Designing a nanobody against HisF

The starting design is a nanobody that rests all three of its binding loops (CDRs), and part of its framework, on helices and loops of HisF, a subunit of imidazole glycerol phosphate synthase from Corynebacterium glutamicum. All structures and binding changes described here are computed predictions, not observations.

Target: MGVAIRVIPCLDVDNGRVVKGVNFENLRDAGDPVELAKRYDEEGADELTFLDVTASKHGRGTMLDVVRRTADQVFIPLTVGGGVRSEEDVDQLLRAGADKVSVNTSAIARPELLSELSKRFGAQCIVLSVDARRVPEGGTPQPSGFEVTTHGGSKSAELDAIEWAKRGEELGVGEILLNSMDGDGTKNGFDLELLEKVRAAVSIPVIASGGAGKAEHFPPAVAAGANAVLAATIFHFREVTIAEVKGAIKDAGFEVRK

Starting nanobody: QVQLAESGGGLVQPGGSLRLSCSASGGSGRLVLMGWYRQAPGKQRELVASILSLPPQKTNYADSVKGRFTISRDNVEKRVYLEMNNLKPEDTAVYYCNAWDQSSQYWGQGTQVTVSS

Backbone model:
């Protein structure tokens, strides 16, 4: 039997508050990530992701408090990312109630961090977040044609995105969160070429992110090898619901959870 | 825009065989998923089989057809085939070709398969 495809809303959290706006009926506090997380759990989300986008270090304690309050009320797996630099950061998030932690820029700077995290906490807890784009004209060529970026997609790491994902698996991460920077915000669909190339290079689960705009965009991502699909604003603005995405994936012949 | 055309339907006795073919034309994108659905009178349309473009071209089959039906595709000619063996009266339905590109789903007009003695 195949493993069921996971549908994952992602909340950007800044100093404990939801950013990018939401359009849910009857919220008492539209900026409260805990309330929004509970709504997604009730709607049938399979997992949740919080991305801490806080610029100041005062936000660390605030994110830990948000994680604690979420874990008390919401029981689907929770991944937390953003600003994770060390074993201590991961330990704090897991102790607060996160089930997984995603790492991005710090792993690019020091890949050995991934093996240290995997060894200490287990592969199942460690997600490598990969922000990928096509190498632009004039950029440093990469064998796959895709490069890793930092700074929200604005700066090249001069690193092949597919080789980096493969390296992450070798270093013991349990899952890849694959963000298409070319697709992000376009609502033109997931980047299937990127997804297929990463799927071919790794055996661990791959979460597709970036480019979704409607329910019909999701089955092709699964067909291209995604084990999970992640989106943010289209869920928050109610342009598509979790149920509609699961329905589209199921109707295309893939397994989903209830 | 992608257009799908089915052929190969017909009347066959129980235990017989048929081969359905579907050709895709139009559009500029790759078809990442192709397959066959069927709809019997008074029933909802159901997936019969699907096949991915990406090697090794993993297949999926409805439980009711496993071991009897085989799906295959030709990416160069943009065709998908359904080889149907040991046909049963319960397989009687209109069979529809289905395909997906990056952003859209496409359907053929359907071809009738009737299994009757």
């Amino acid at each position: 039997m195949g493993v069921a495809i996971r549908v994952i809303p992602c909340l950007d959290v800044d100093n404990g508050r939801v950013v990018k706006g939401v359009n849910f009926e009857n919220l008492r506090d539209a900026g409260d990530p805990v309330e929004l997380a509970k709504r997604y759990d009730e709607e049938g989300a399979d997992e949740l992701t919080f991305l801490d986008v806080t610029a100041s270090k005062h936000g660390r304690g605030t994110m830990l408090d948000v994680v604690r309050r979420t874990a008390d009320q919401v029981f689907i797996p929770l991944t937390v990312g953003g600003g994770v630099r060390s074993e201590e950061d991961v330990d704090q998030l897991l102790r607060a109630g996160a089930d997984k932690v995603s790492v991005n820029t710090s792993a690019i700077a020091r890949p050995e961090l991934l093996s240290e995290l995997s060894k200490r906490f287990g592969a199942q807890c460690i997600v490598l977040s990969v922000d990928a784009r096509r190498v632009p004209e004039g950029g440093t060529p990469q064998p796959s044609g895709f490069e890793v970026t930092t700074h929200g997609g604005s700066k090249s790491a001069e690193l092949d995105a597919i080789e980096w994902a493969k390296r992450g698996e070798e270093l013991g991460v349990g899952e890849i969160l694959l963000n298409s920077m070319d697709g992000d915000g376009t609502k033109n669909g997931f980047d299937l070429e990127l997804l297929e190339k990463v799927r071919a290079a790794v055996s661990i689960p791959v979460i597709a992110s970036g480019g979704a705009g409607k329910a019909e965009h999701f089955p092709p991502a699964v067909a291209a090898g995604a084990n999970a699909v992640l989106a943010a604003t289209i869920f928050h603005f109610r342009e598509v619901t979790i149920a509609e995405v699961k329905g589209a994936i199921k109707d295309a012949g893939f397994e989903v959870r209830k | 825009q992608v257009q799908l055309a089915e052929s190969g339907g017909g009347l066959v006795q129980p235990g017989g065989s048929l081969r359905l073919s579907c050709s895709a034309s139009g559009g500029s994108g790759r078809l990442v998923l192709m397959g066959w659905y069927r709809q019997a009178p008074g029933k909802q349309r159901e997936l019969v089989a699907s096949i991915l473009s990406l090697p090794p071209q993993k297949t999926n089959y409805a439980d009711s057809v496993k071991g009897r039906f085989t799906i295959s595709r030709d990416n160069v000619e943009k065709r998908v085939y359904l080889e149907m063996n040991n046909l049963k009266p319960e397989d009687t339905a209109v069979y529809y070709c289905n395909a997906w590109d990056q952003s859209s789903q496409y359907w053929g007009q359907g071809t009738q398969v009737t299994v009757s003695s």

The nanobody's Val32, Leu33, Leu52 and Trp100 cover a largely nonpolar patch that includes target Leu192, Pro219, Pro220, Ala223 and Phe254. Its Arg30 pairs with target Glu196, while its Tyr37, Asn60 and Gln102 hydrogen-bond to the target's backbone. Throughout, residues numbered 188 or higher belong to the target, and the rest to the nanobody.

1. CDR2's Leu54 lies against target Glu196. What does L54I do? Prediction: The calculation favors it, and it enters the working design. Ile54 keeps Glu196 and adds Ala224, while Leu52 gains Phe254. Branching nearer the backbone may fit these helices more closely.

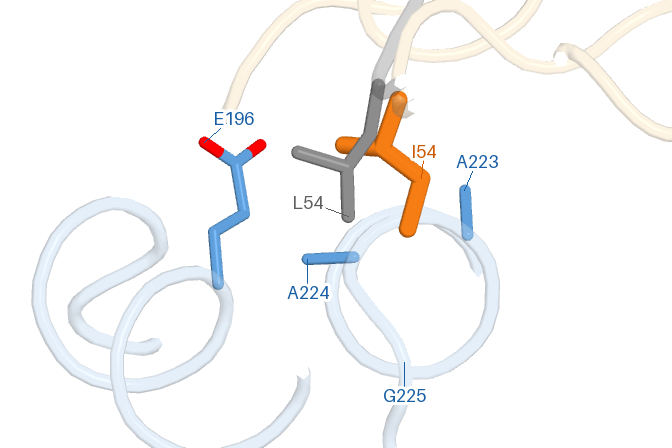
L54I is shown near target Glu196, Ala223, Ala224 and Gly225, with the old side chain gray, the new one orange and target residues blue. Dashes in these pictures mark polar contacts in a single prediction; some don't hold up in repeat predictions, and the text doesn't count them.

2. Ser103 in CDR3 hydrogen-bonds through its backbone to target Lys214. How does S103T fare? Prediction: It is predicted to be harmful, so serine stays. Thr103 leans on His217 and lacks the Lys214 bond, perhaps because its extra methyl group nudges the loop.

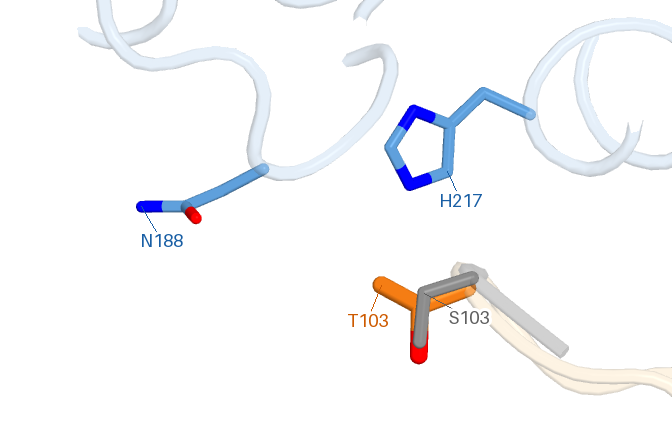
S103T is shown with target Asn188 and His217.

3. Ile54 touches target Glu196 and Ala224. What happens when I54F puts a ring there? Prediction: The variant is strongly disfavored and set aside. It has no reliable placement on the target, possibly because the rigid ring is too bulky.

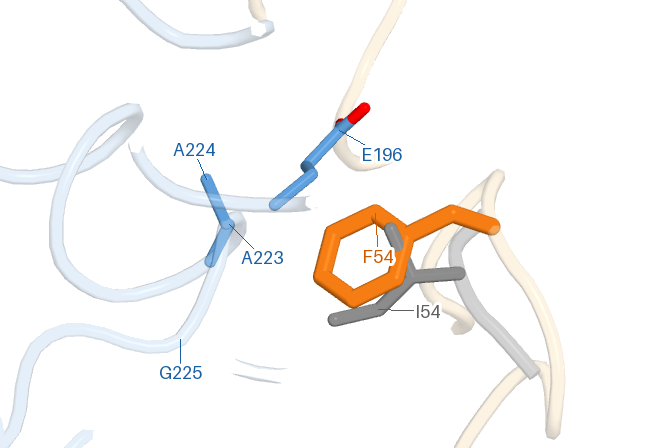
I54F appears beside target Glu196, Ala223, Ala224 and Gly225.

4. What comes of S103Q, which lengthens the serine whose backbone bonds to target Lys214? Prediction: It is predicted to be very harmful and is dropped. Gln103 keeps that bond and adds one to the backbone of Asn188, so the contacts do not explain the result.

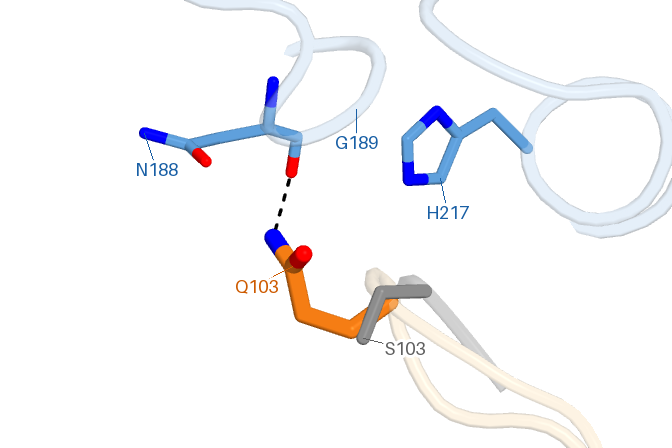
S103Q is shown with target Asn188, Gly189 and His217.

5. CDR1's Arg30 forms a salt bridge with target Glu196. How does the nonpolar R30I compare? Prediction: The calculation strongly disfavors it, and arginine remains. No dependable binding arrangement emerges, which suggests that the charge pair helps position the nanobody.

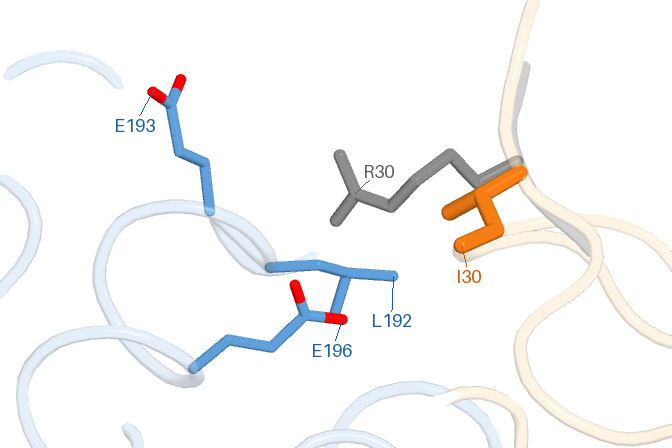
R30I is overlaid on the earlier pose, near target Leu192, Glu193 and Glu196.

6. Leu52 in CDR2 rests on target Ala223 and Phe254. What does the more flexible L52M do? Prediction: It is predicted to be harmless but no improvement, and is not adopted. Met52 reaches the same partners, apparently an even trade, although Ser103 loses its bond to Lys214.

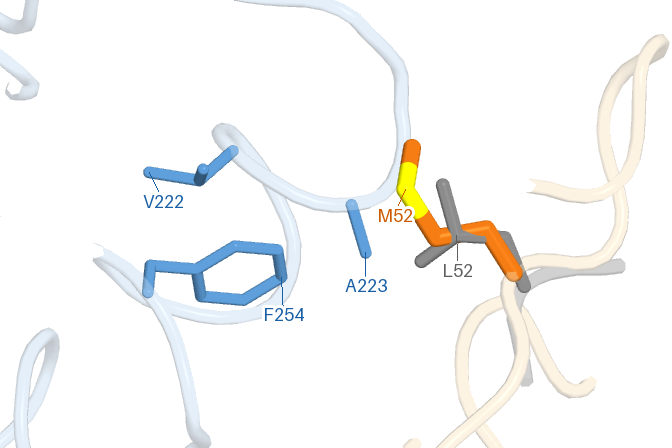
L52M appears with target Val222, Ala223 and Phe254.

7. Ser103 meets target Lys214 through its backbone. What if S103G removes the side chain? Prediction: This is strongly disfavored, so serine is retained. The nanobody's placement becomes uncertain, and glycine may leave CDR3 too flexible.

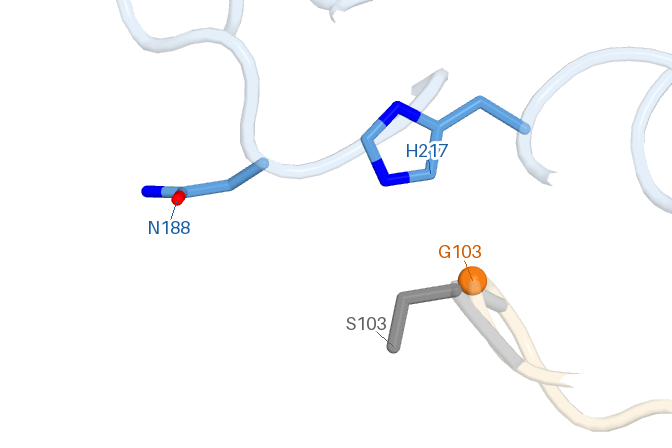
S103G is overlaid on the earlier pose, near target Asn188 and His217.

8. CDR2's Ser50 only grazes target Ala252. What is the effect of S50V? Prediction: The calculation is indifferent, and the working design stands. Val50 merely brushes Ala252 and Gly253, probably burying too little surface to matter.

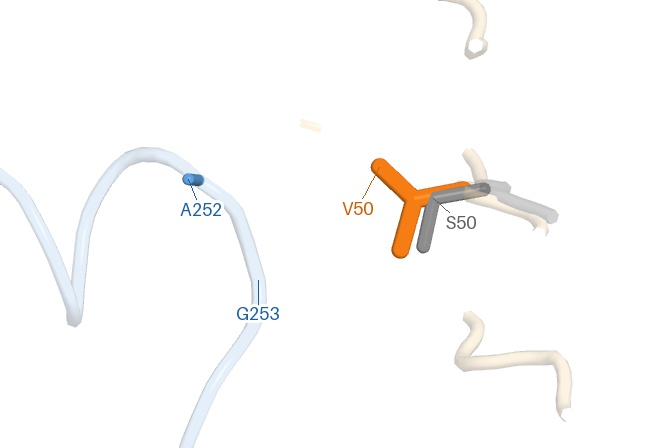
S50V is shown with target Ala252 and Gly253.

9. Ile54 sits against target Glu196 and Ala224. How does the longer, unbranched I54M do? Prediction: It is predicted to be harmless, with no gain, so isoleucine stays. Met54 keeps Glu196 and exchanges Ala224 for Arg199 and Ala200, contacts that seem to be of similar value.

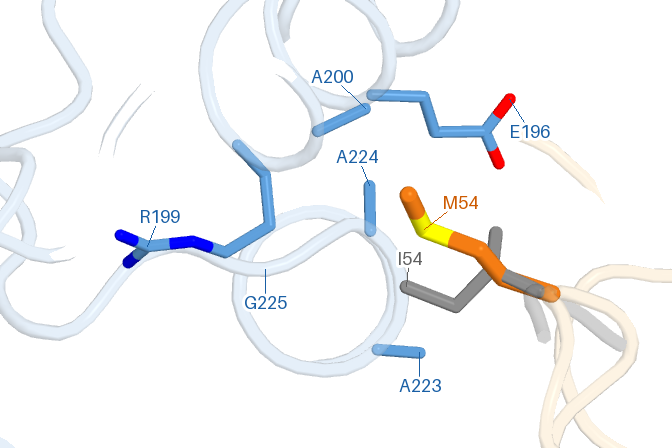
I54M appears among target Glu196, Arg199, Ala200, Ala223, Ala224 and Gly225.

10. Trp100 in CDR3 covers target Glu216, Pro219, Pro220 and Ala252. What follows from the smaller ring of W100Y? Prediction: It is predicted to be helpful and joins the working design. Tyr100 concentrates on the two prolines, whose rings are good partners for aromatic faces. Leu33 gains Ala223, and Gln102 gains a bond to the Gly189 backbone and packing against Phe190, while Val32 loses Ala223 and Ser103 its Lys214 bond. The smaller ring may let neighboring residues settle better.

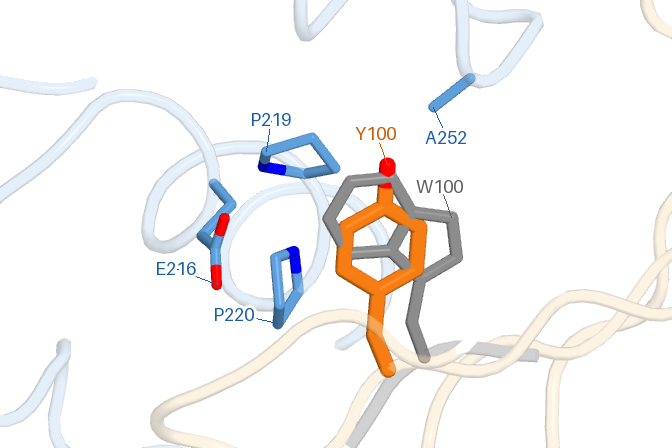
W100Y is shown with target Glu216, Pro219, Pro220 and Ala252.

11. Arg30 still pairs with target Glu196. What does the short, polar R30T do? Prediction: It is disfavored and left behind. Thr30 finds no lasting partner, and the nanobody shifts. Leu33 trades Phe254 for Pro220, Leu52 gains Ala224 and Ile54 gains Leu192, but the bonds from Asn60 to Gly253 and from Gln102 to Gly189 disappear. The new packing apparently cannot replace the lost polar contacts.

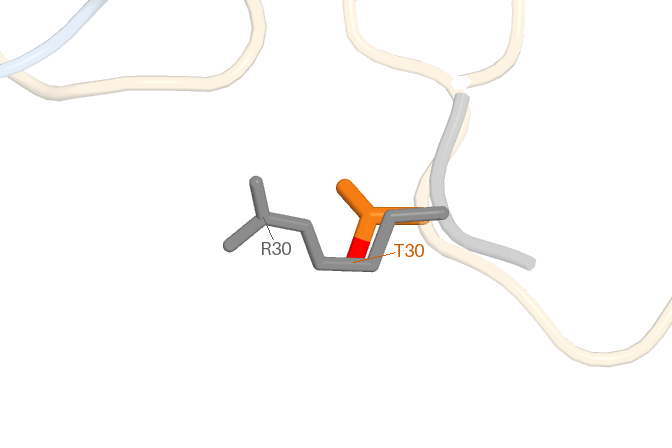
R30T is shown with the old binder overlaid on the new pose and no target residue near enough to draw.

12. Gln102 in CDR3 bonds to the backbone of target Gly189 and Phe190, and lies against both and Leu192. How does Q102G fare? Prediction: It is predicted to be very harmful, so glutamine stays. Gly102 only skims the surface. The likely cost is the missing amide, which suits a target loop with exposed backbone groups.

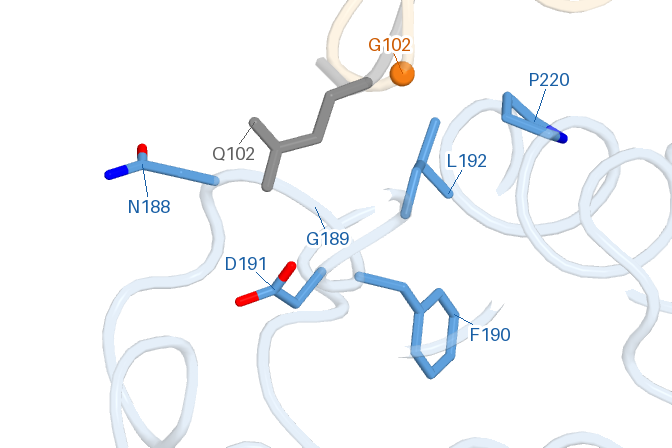
Q102G appears with target Asn188, Gly189, Phe190, Asp191, Leu192 and Pro220.

13. R30K swaps one positive side chain for another at the salt bridge to target Glu196. What results? Prediction: The calculation strongly disfavors it, and Arg30 is kept. Lys30 makes no stable contact, suggesting that arginine's reach and forked tip matter beyond charge alone.

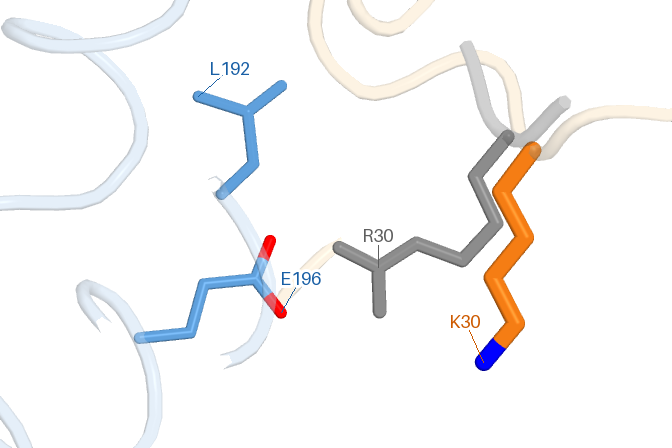
R30K is shown with target Leu192 and Glu196.

14. The backbone of Ser103 now bonds to target His217. What does S103V do? Prediction: It is predicted to be very harmful and is discarded. The variant cannot be placed with confidence. Since both larger and smaller replacements fare worse, serine may support a particular loop shape.

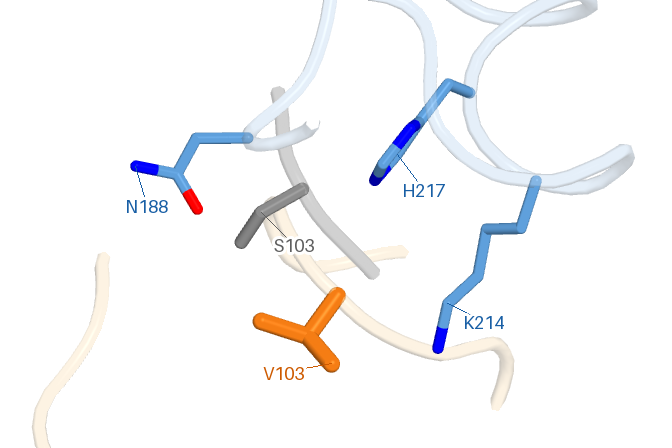
S103V appears with target Asn188, Lys214 and His217.

15. CDR1's Leu33 nestles against target Ala223 and Phe254. How does the aromatic L33Y compare? Prediction: Tyrosine is strongly disfavored, so leucine remains. No convincing placement is found, perhaps because a large ring with a polar tip fits this nonpolar spot poorly.

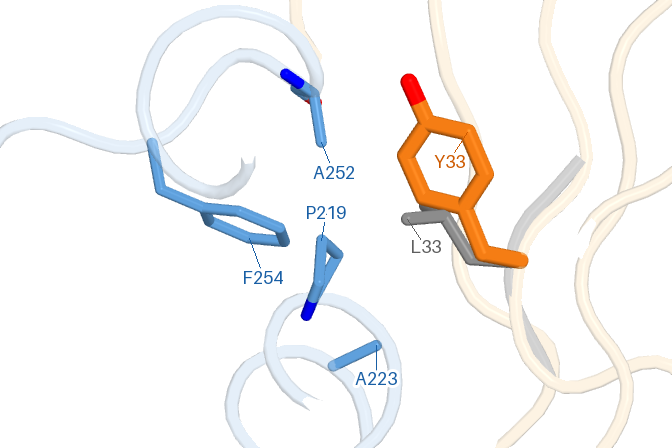
L33Y is overlaid on the earlier pose, near target Pro219, Ala223, Ala252 and Phe254.

16. Ile54 spans target Glu196 and Ala224. What happens when I54A trims it? Prediction: The substitution is predicted to be harmful and is not kept. Ala54 has no persistent contact, and Gln102 loses its bond to Gly189. A methyl group is probably too short here.

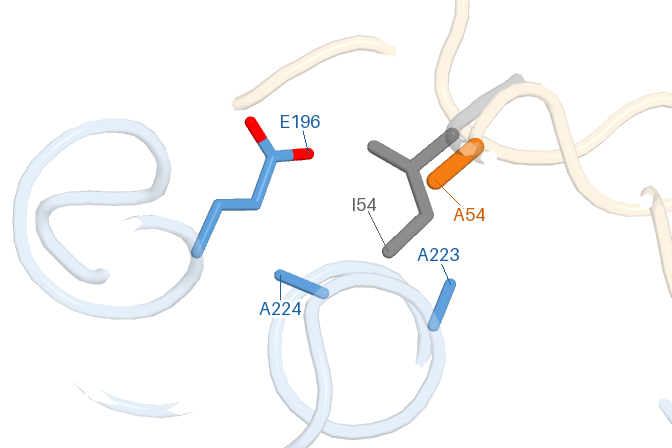
I54A is shown with target Glu196, Ala223 and Ala224.

17. Leu52 touches target Ala223 and Phe254. What happens when L52A trims it? Prediction: The calculation favors it, and it enters the working design. Ala52 keeps only Ala223, and Asn60 loses its bond to the Gly253 backbone. These losses do not explain the gain, though relief of crowding is possible.

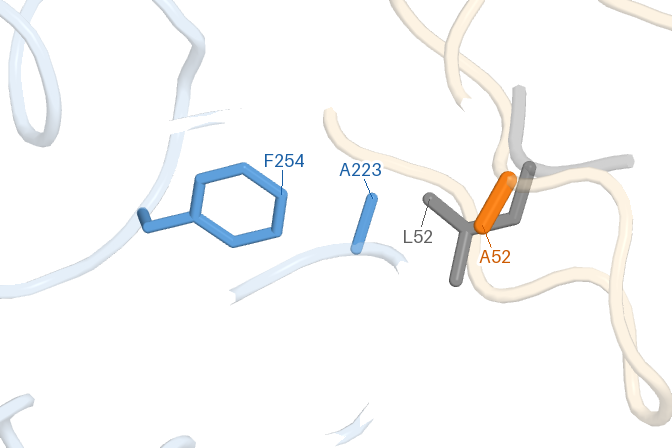
L52A is shown with target Ala223 and Phe254.

The best design overall is L52A+L54I+W100Y. The calculation strongly favors it over the start and models its interface with confidence.

Final nanobody: QVQLAESGGGLVQPGGSLRLSCSASGGSGRLVLMGWYRQAPGKQRELVASIASIPPQKTNYADSVKGRFTISRDNVEKRVYLEMNNLKPEDTAVYYCNAYDQSSQYWGQGTQVTVSS

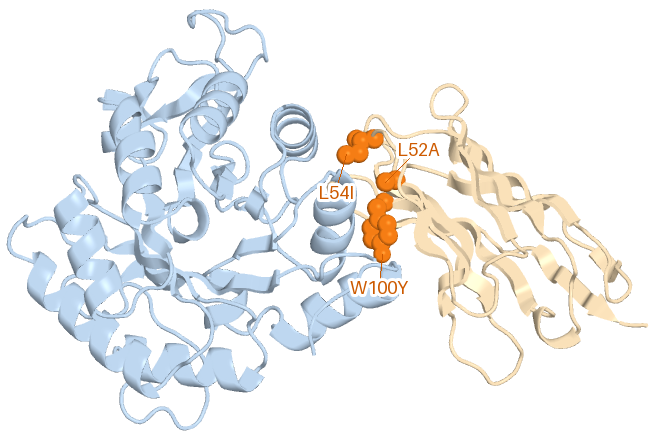
The final complex has the target in pale blue, the nanobody in pale orange and the side chains of L52A+L54I+W100Y as orange spheres.

Against this face of HisF, the predictions favor closely sized nonpolar side chains supported by specific polar contacts. On the nanobody, Val32 and Leu33 cover target Leu192, Ala223 and Phe254, and Tyr100 lies over Pro219 and Pro220. Position 54 does best with isoleucine or methionine, while alanine is preferred at 52. The polar support comes from Arg30 pairing with target Glu196, and from Gln102 bonding to the backbone of Gly189 and Phe190. Tyr37 and Ser50 add bonds to the backbone of target Asp251 and Ala252.

The predictions argue against rings at 33 or 54, alanine at 54, glycine at 102, and every replacement tried for Ser103 or Arg30, even the lysine that preserves arginine's charge.